Client: The target is the anti-sigma F factor antagonist from Eubacteriales: MQLKFNVEDGCLIVEMHGELDHHSAEGVRIKVDNKIEELGVNKLIFDFTGVNFMDSSGIGVIIGRYKKLKDYDGKVAVVNLKPQIKKIFELSGLFKILNEYKTVQEALLSL

The starting design is an 88-residue minibinder: GMTLKEIVKEFKEDLKYAMADFKYEIKEKSDYEVEIYVGDHIFEVVFHKEGDYAKVSLTVLAGSPKNYEIYKILITSAYIKYEGKKLD

Co-folded model of the target and the binder:
């Protein structure tokens, strides 16, 4: 898993490339948490452009950041979900607590 | 293929990764029934078979709405992964 970080309009954008699973989840948690603390942001966009596979470890990463930021009135969005990843979000009911957008720009306008 | 016992073992091991941000405890009620304690929540996961296929039941036994997000991790780790999986 490779991560690219961008900051735009007070949002941390995490562009992800690779698989979001047990092998990558811990590294993603550590790097994202360090970046949130460094920048002092409470808005987070996970960009799934490069993600073709995700399991429950990935859901744990997303929910962990959601709960952390919720305590600071923060927001978490996901963008660029491929159909197979979107299905996992639908079946888990994750869209009941966070929003999906098609693009980073749409998420930035809405957060 | 996997046996039901192997599914339960894999579920418990995988949960360590899926729940890495949370403190939880597992209480084994039987070989196929586990209770998962997370804060004030208690979740029950029951694995059984129907014919040659695994079946998964996930129940919230106790807890406040504040921790219902963790239920989504359990749906993914148990139900979505194993419901309807063909057994050995």
């Amino acid at each position: 898993m490779q991560l690219k970080f961008n900051v735009e309009d007070g949002c941390l954008i995490v562009e992800m490339h690779g698989e979001l699973d047990h092998h990558s989840a811990e590294g993603v948690r550590i790097k994202v948490d360090n970046k949130i603390e460094e920048l002092g942001v409470n808005k987070l966009i996970f960009d799934f452009t490069g993600v073709n596979f995700m399991d429950s470890s990935g859901i744990g990463v997303i929910i962990g950041r959601y709960k952390k930021l919720k305590d600071y009135d923060g927001k978490v969005a996901v963008v660029n979900l491929k159909p197979q990843i979107k299905k996992i979000f639908e079946l888990s009911g994750l869209f009941k607590i966070l929003n999906e957008y098609k693009t980073v720009q749409e998420a930035l306008l809405s957060l | 293929g996997m046996t039901l016992k192997e599914i339960v073992k894999e579920f418990k091991e995988d949960l360590k990764y899926a729940m890495a941000d949370f403190k939880y405890e597992i209480k084994e009620k039987s070989d196929y029934e586990v209770e998962i304690y997370v804060g004030d929540h208690i979740f029950e996961v029951v694995f059984h078979k129907e014919g040659d296929y695994a079946k998964v039941s996930l129940t919230v036994l106790a807890g406040s709405p504040k921790n219902y997000e963790i239920y989504k991790i359990l749906i993914t780790s148990a139900y979505i992964k194993y419901e309807g999986k063909k057994l050995d």

Where do they meet?

Consultant: At a mostly helical target surface, where hydrophobic Ile59, Ile63, Leu94 and Ile97 lie beside basic residues. The binder's second helix covers the hydrophobic patch, its first helix reaches target His22 and Ser56, and its loop residue Asp21 forms salt bridges with target Arg29 and Arg65. All structures and effects on binding are a prediction model's guesses, presumably reasonable but not measured.

Client: What does the first round, Tyr17Ile in the binder's first helix, do?

Consultant: Predicted affinity increases greatly, making this the running best. Tyrosine touches target His22 and has a backbone hydrogen bond to target Arg29; isoleucine keeps His22, drops that bond and adds target Ser57. The binder shifts, bringing its Ile70 against target Ile63 and Tyr66. The smaller side chain may let it settle better.

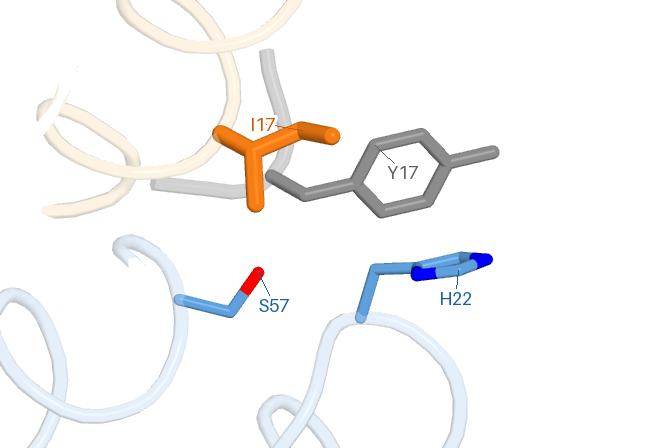
Tyr17Ile, with the old side chain gray, the new one orange, and target His22 and Ser57 blue. Here and below, any dashes link polar atoms that lie close in one sampled model; the description keeps to bonds found in a majority of the models.

Client: What about Ile17Tyr with Glu44Arg?

Consultant: Computed binding goes down. Tyrosine regains its old contacts, the pose shifts, and binder Ile70 leaves target Ile63 and Tyr66. Position 44, in the third strand, has no lasting target contact either way, so tyrosine is the likelier cause.

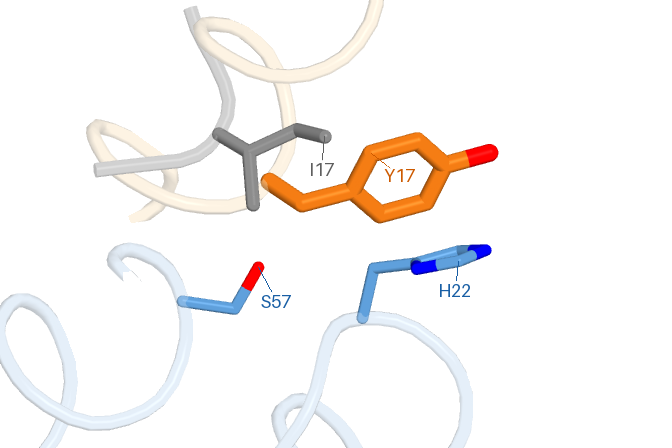
Ile17Tyr beside target His22 and Ser57.

Client: And Asp14Asn with Ile70Phe?

Consultant: The pair is predicted to be very harmful. Position 14, in the first helix, only grazes target Ser56 with either residue. In the second helix, Phe70 keeps target Ile63 and Lys67 but loses Tyr66, while binder Asp21 leaves target Gly64. The ring may fit poorly, though neither replacement is tested alone.

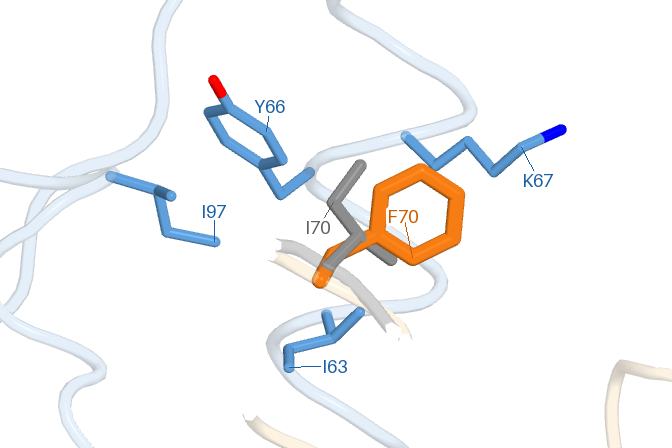
Ile70Phe with target Ile63, Tyr66, Lys67 and Ile97.

Client: How do Asp14Glu and Leu74Phe fare?

Consultant: Predicted affinity is far lower, and the variant cannot be placed reliably on the target. Binder Leu74, in the second helix, ordinarily rests against target Ile63. Phenylalanine could crowd that spot, but the longer acid at 14 may contribute.

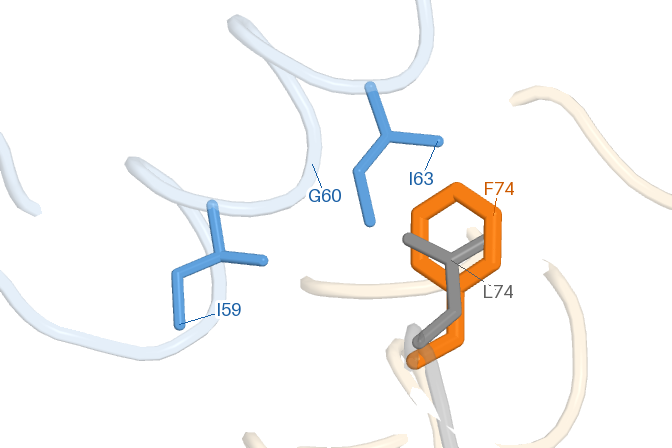
Leu74Phe near target Ile59, Gly60 and Ile63.

Client: What does Ile73Tyr do alone?

Consultant: Computed binding goes down sharply. This second-helix isoleucine nestles among target Ile63, Ser92, Gly93, Leu94 and Ile97. With tyrosine, no trustworthy arrangement emerges, which suggests the space is too tight for a ring.

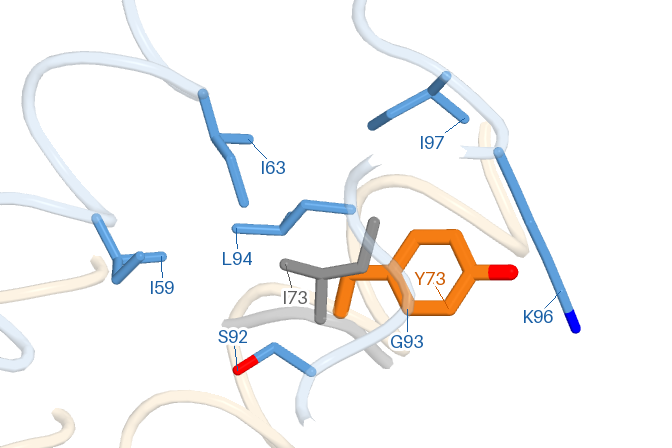
Ile73Tyr among target Ile63, Ser92, Gly93, Leu94 and Ile97.

Client: And Glu28Gln with Ile73Thr?

Consultant: Predicted affinity is higher, and both replacements join the running best. Thr73 keeps isoleucine's neighbours and adds hydrogen bonds to the backbone of target Ser92 and Gly93. Threonine offers a methyl for packing and a hydroxyl for exposed backbone groups. That plausibly explains the gain, since position 28 in the first strand makes no stable target contact, but the two edits are not separated.

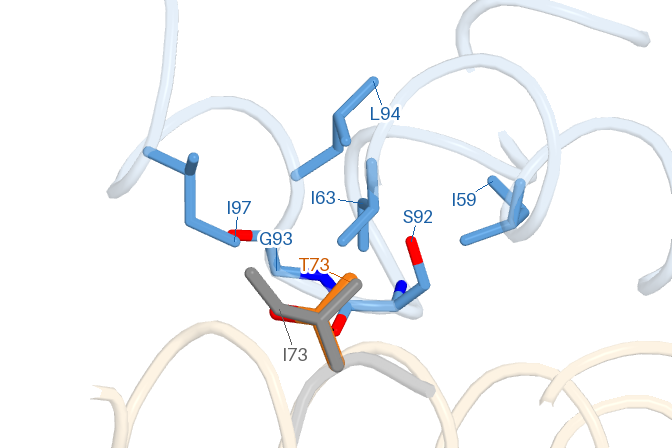
Ile73Thr with target Ile63, Ser92, Gly93, Leu94 and Ile97.

Client: What happens with Ile70Lys and Thr73Ile?

Consultant: Predicted affinity decreases steeply, and the binder's placement becomes uncertain. Isoleucine at 73 lacks the hydrogen-bonding hydroxyl. Lysine at 70 puts a positive charge where isoleucine meets target Ile63, Tyr66 and the already positive Lys67. Both could cost something.

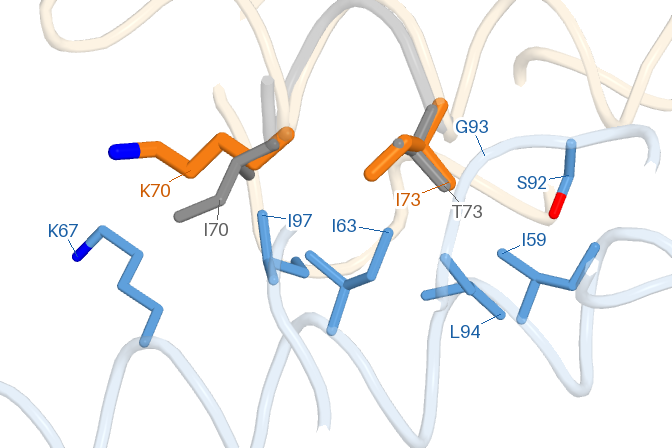
Thr73Ile and Ile70Lys near target Ile63, Lys67, Ser92 and Gly93.

Client: How about Asn67Asp with Ile70Trp?

Consultant: Together they are predicted to be strongly harmful. The binder's loop residue Asn67 brushes target Lys67 and Lys70, while aspartate holds no lasting contact despite its complementary charge. Trp70 keeps isoleucine's partners and adds target Lys70 and Ile97. The contacts don't explain so large a loss; touching more need not mean fitting better.

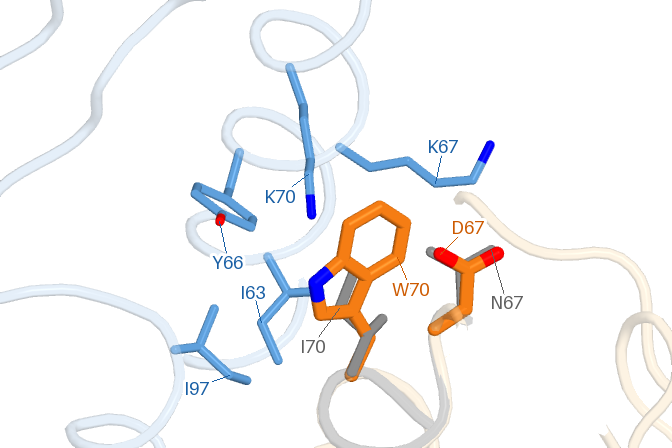
Ile70Trp and Asn67Asp with target Ile63, Tyr66, Lys67, Lys70 and Ile97.

Client: What comes of Val46Ile?

Consultant: It is predicted to be harmless, with no real gain, so the running best keeps valine. Neither residue at this third-strand position engages the target consistently.

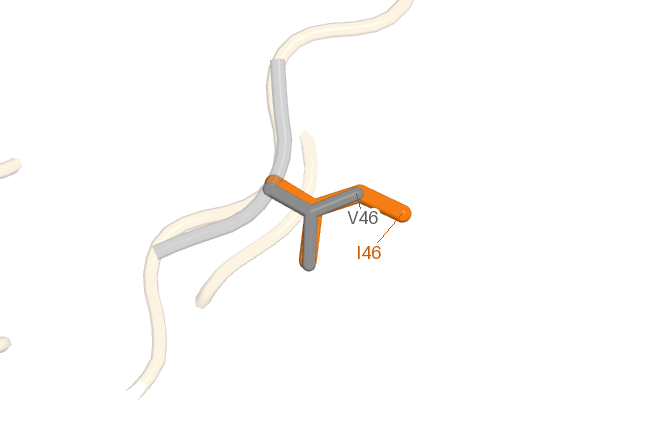
Val46Ile, with no target residue close enough to draw.

Client: And Glu69Val?

Consultant: Computed binding goes down a long way. Both residues lie against target Lys96 and Ile97, so the contacts offer no explanation. Position 69 is early in the second helix, and valine, which branches close to the backbone, may support that helix less well.

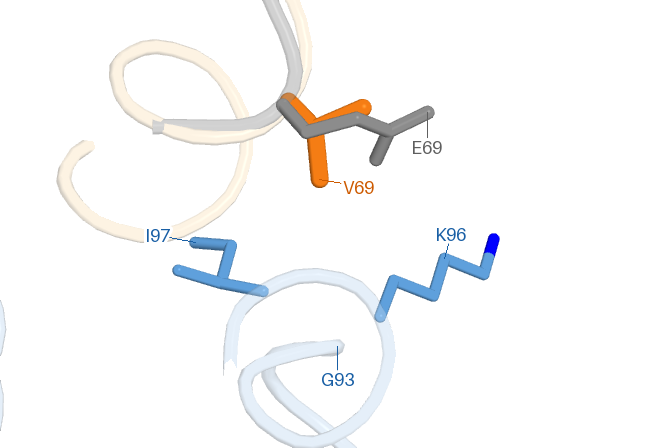
Glu69Val beside target Gly93, Lys96 and Ile97.

Client: What does the round with Ile70Asp and Leu74Trp give?

Consultant: Much lower predicted affinity, with no dependable bound structure. In the running best, both positions touch target Ile63, and Leu74 also meets target Ile59. Burying a charge at 70 or forcing in a large ring at 74 could each disrupt this hydrophobic packing.

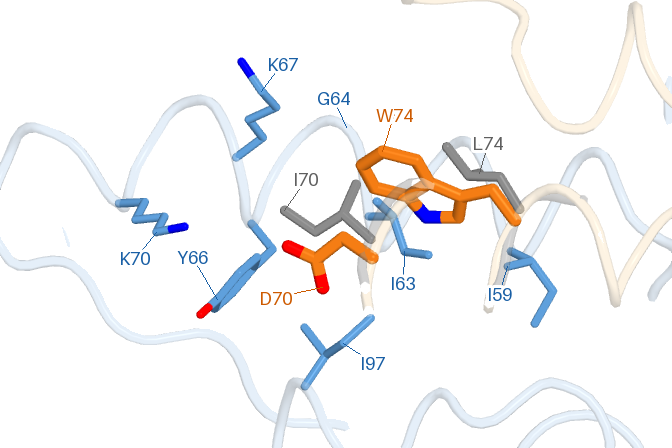
Ile70Asp and Leu74Trp laid onto the earlier design's pose, near target Ile59, Ile63, Tyr66 and Lys67.

Client: And Ile70Leu with Tyr71Gln?

Consultant: Predicted affinity decreases greatly. Leu70 keeps target Ile63 and Tyr66 and trades Lys67 for Ile97. Position 71 has no persistent target contact before or after, though its tyrosine might support the binder's own fold. Either edit could be responsible.

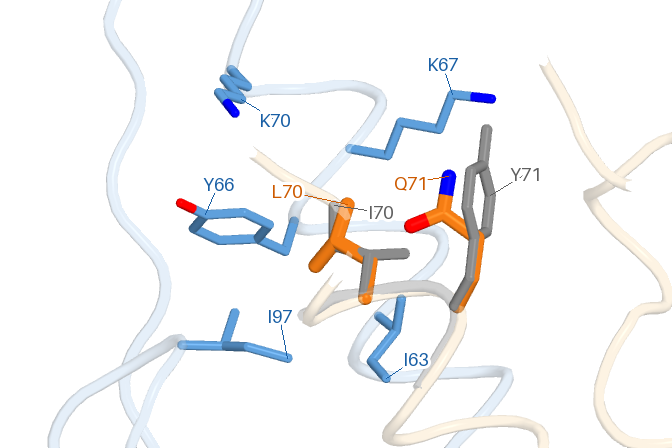
Ile70Leu and Tyr71Gln with target Ile63, Tyr66, Lys67 and Ile97.

Client: How does Leu74Met fare?

Consultant: It is predicted to be harmful. Leucine touches target Ile59 and Ile63, whereas methionine keeps only Ile63. A flexible, unbranched chain seems to fill this space less well.

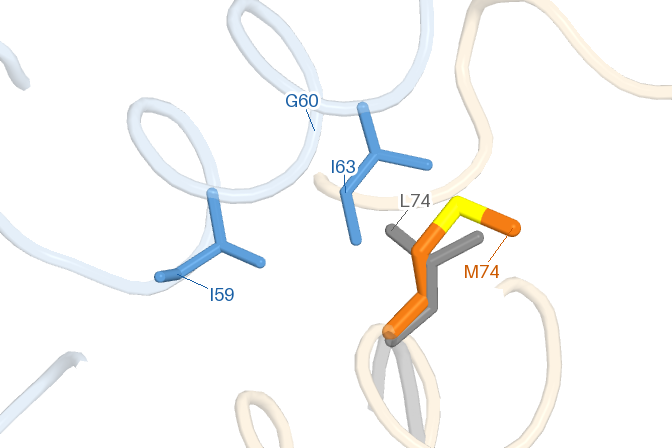
Leu74Met near target Ile59, Gly60 and Ile63.

Client: And Leu74Ala?

Consultant: Computed binding goes down severely. Alanine loses target Ile59 and scarcely reaches Ile63. Binder Ala18 also leaves target Ser56, and binder Phe22 leaves target Gly64, so leucine's bulk probably helps seat the wider interface.

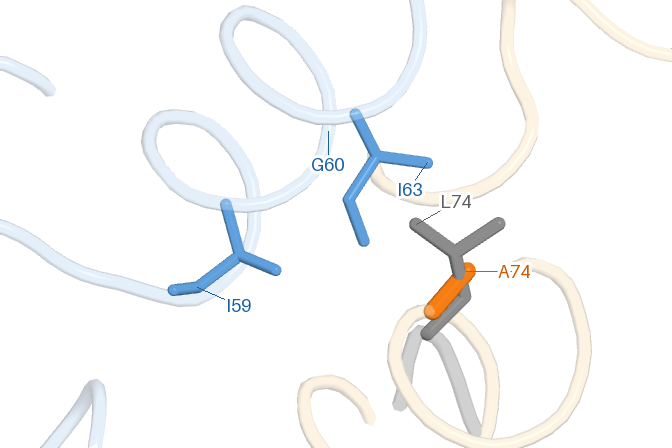
Leu74Ala beside target Ile59, Gly60 and Ile63.

Client: What does Glu69Ile do?

Consultant: Predicted affinity is lower. Isoleucine keeps glutamate's contacts with target Lys96 and Ile97, but one helical turn away, binder Thr73 loses its hydrogen bond to the backbone of target Ser92. Like valine, isoleucine branches next to the backbone, which may subtly change how the helix sits.

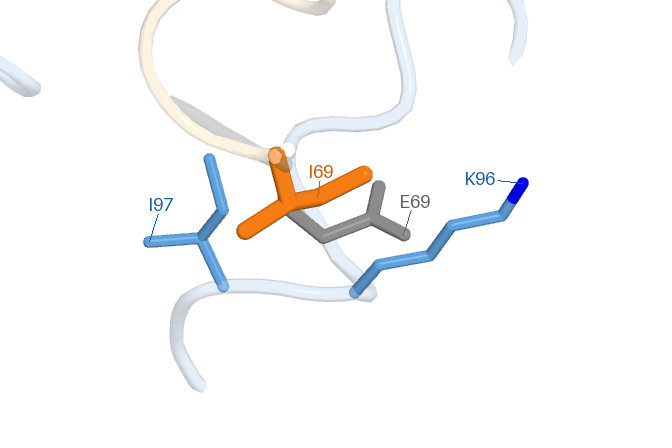
Glu69Ile beside target Lys96 and Ile97.

Client: What about Ile17Gly?

Consultant: Predicted affinity increases, and glycine enters the running best. Isoleucine lies against target His22 and Ser57, while glycine just skims Ser57. Lost contacts don't explain a gain, but the trend from tyrosine to isoleucine to glycine suggests that bulk here hinders the first helix's approach.

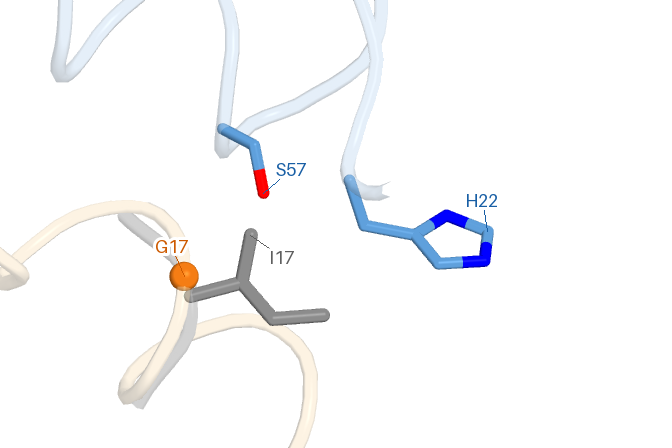
Ile17Gly near target His22 and Ser57.

Client: How does Ser77Ile turn out?

Consultant: This replacement is predicted to be very harmful. The second-helix serine rests against target Ser56 and Ile59. Isoleucine keeps both and adds target Ser92, and binder Asp21 gains a salt bridge with target Arg29, so the contacts don't account for the loss. A larger, nonpolar side chain may be a poor match for a close-fitting spot beside a serine.

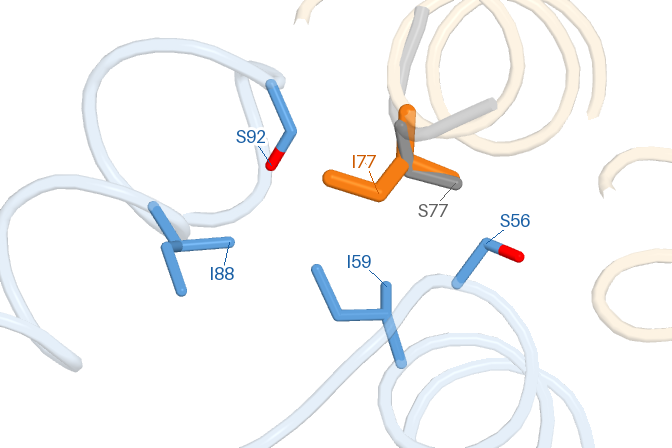
Ser77Ile with target Ser56, Ile59, Ile88 and Ser92.

Client: And Glu69Lys?

Consultant: Computed binding is about unchanged, and the running best keeps glutamate. Either residue touches target Ile97. Since reversing the charge is tolerated, the losses with valine and isoleucine probably reflect shape or helix preference more than the missing negative charge. Glutamate and lysine are both long, polar and comfortable in helices.

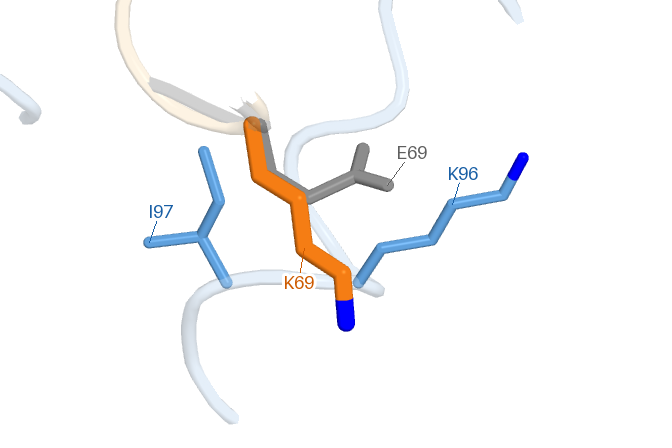
Glu69Lys beside target Lys96 and Ile97.

Client: What happens with Ala18Leu and Thr76Lys?

Consultant: Predicted affinity decreases sharply. In the first helix, Leu18 keeps alanine's contact with target Ser56 and adds Ile59. In the second, Lys76 keeps threonine's contact with target Ser92 and hydrogen-bonds to the backbone of target Leu91. Binder Gly17 and Asp21 also gain polar contacts with target Arg29. Against that, binder Asp14 loses a backbone hydrogen bond to target Ser56, and binder Thr73 loses both its bond to target Ser92 and its contact with Leu94. The larger side chains may nudge the binder out of place, though neither can be blamed individually.

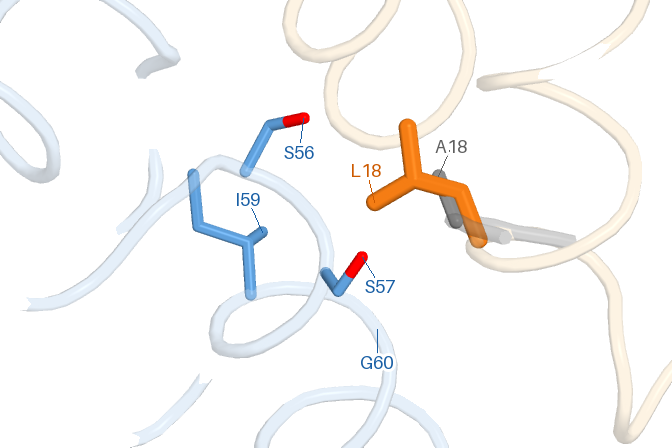
Ala18Leu near target Ser56, Ser57, Ile59 and Gly60.

Client: Which design is best overall?

Consultant: The one that differs from the start by Tyr17Gly, Glu28Gln and Ile73Thr. Its predicted affinity is far higher than the starting design's, and its interface is modelled with confidence. Its sequence is: GMTLKEIVKEFKEDLKGAMADFKYEIKQKSDYEVEIYVGDHIFEVVFHKEGDYAKVSLTVLAGSPKNYEIYKTLITSAYIKYEGKKLD

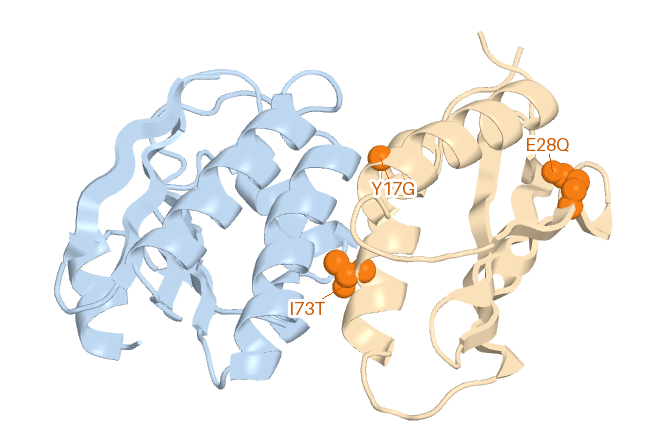
The final complex, with the target pale blue, the binder pale orange, and side chains that differ from the start as orange spheres.

Client: So what does this target want from a binder?

Consultant: The predictions favor a helix fitted closely over the hydrophobic patch around target Ile63, with binder positions 70, 73 and 74 at its centre. At 73 they favor threonine, which packs into the pocket while hydrogen-bonding to the backbone of target Ser92 and Gly93. At 74 they favor leucine, over both the smaller alanine and the more flexible methionine. Isoleucine remains the choice at 70, against target Ile63 and Tyr66, although every alternative there comes paired with another replacement. Further along the helix, binder Thr76 meets target Ser92, and binder Ile80 covers target Ile88 and Leu91.

Near target Ser56 and Ser57, the predictions favor small residues: glycine at binder position 17, serine at 77 and, less certainly, alanine at 18. In the binder's loop, Asp21 pairs with target Arg65, and Phe22 lies against target Ile63, Gly64 and Lys67, though neither is varied. Binder position 69 accepts a long polar side chain of either charge.

They disfavor valine or isoleucine at 69, tyrosine at 73, and added bulk at 17 or 77. Paired replacements also argue against aromatic rings at 70 or 74 and a charge at 70. Several variants touch more of the target yet have lower predicted affinity, so preserving the fit of this helix appears to matter more than adding contacts.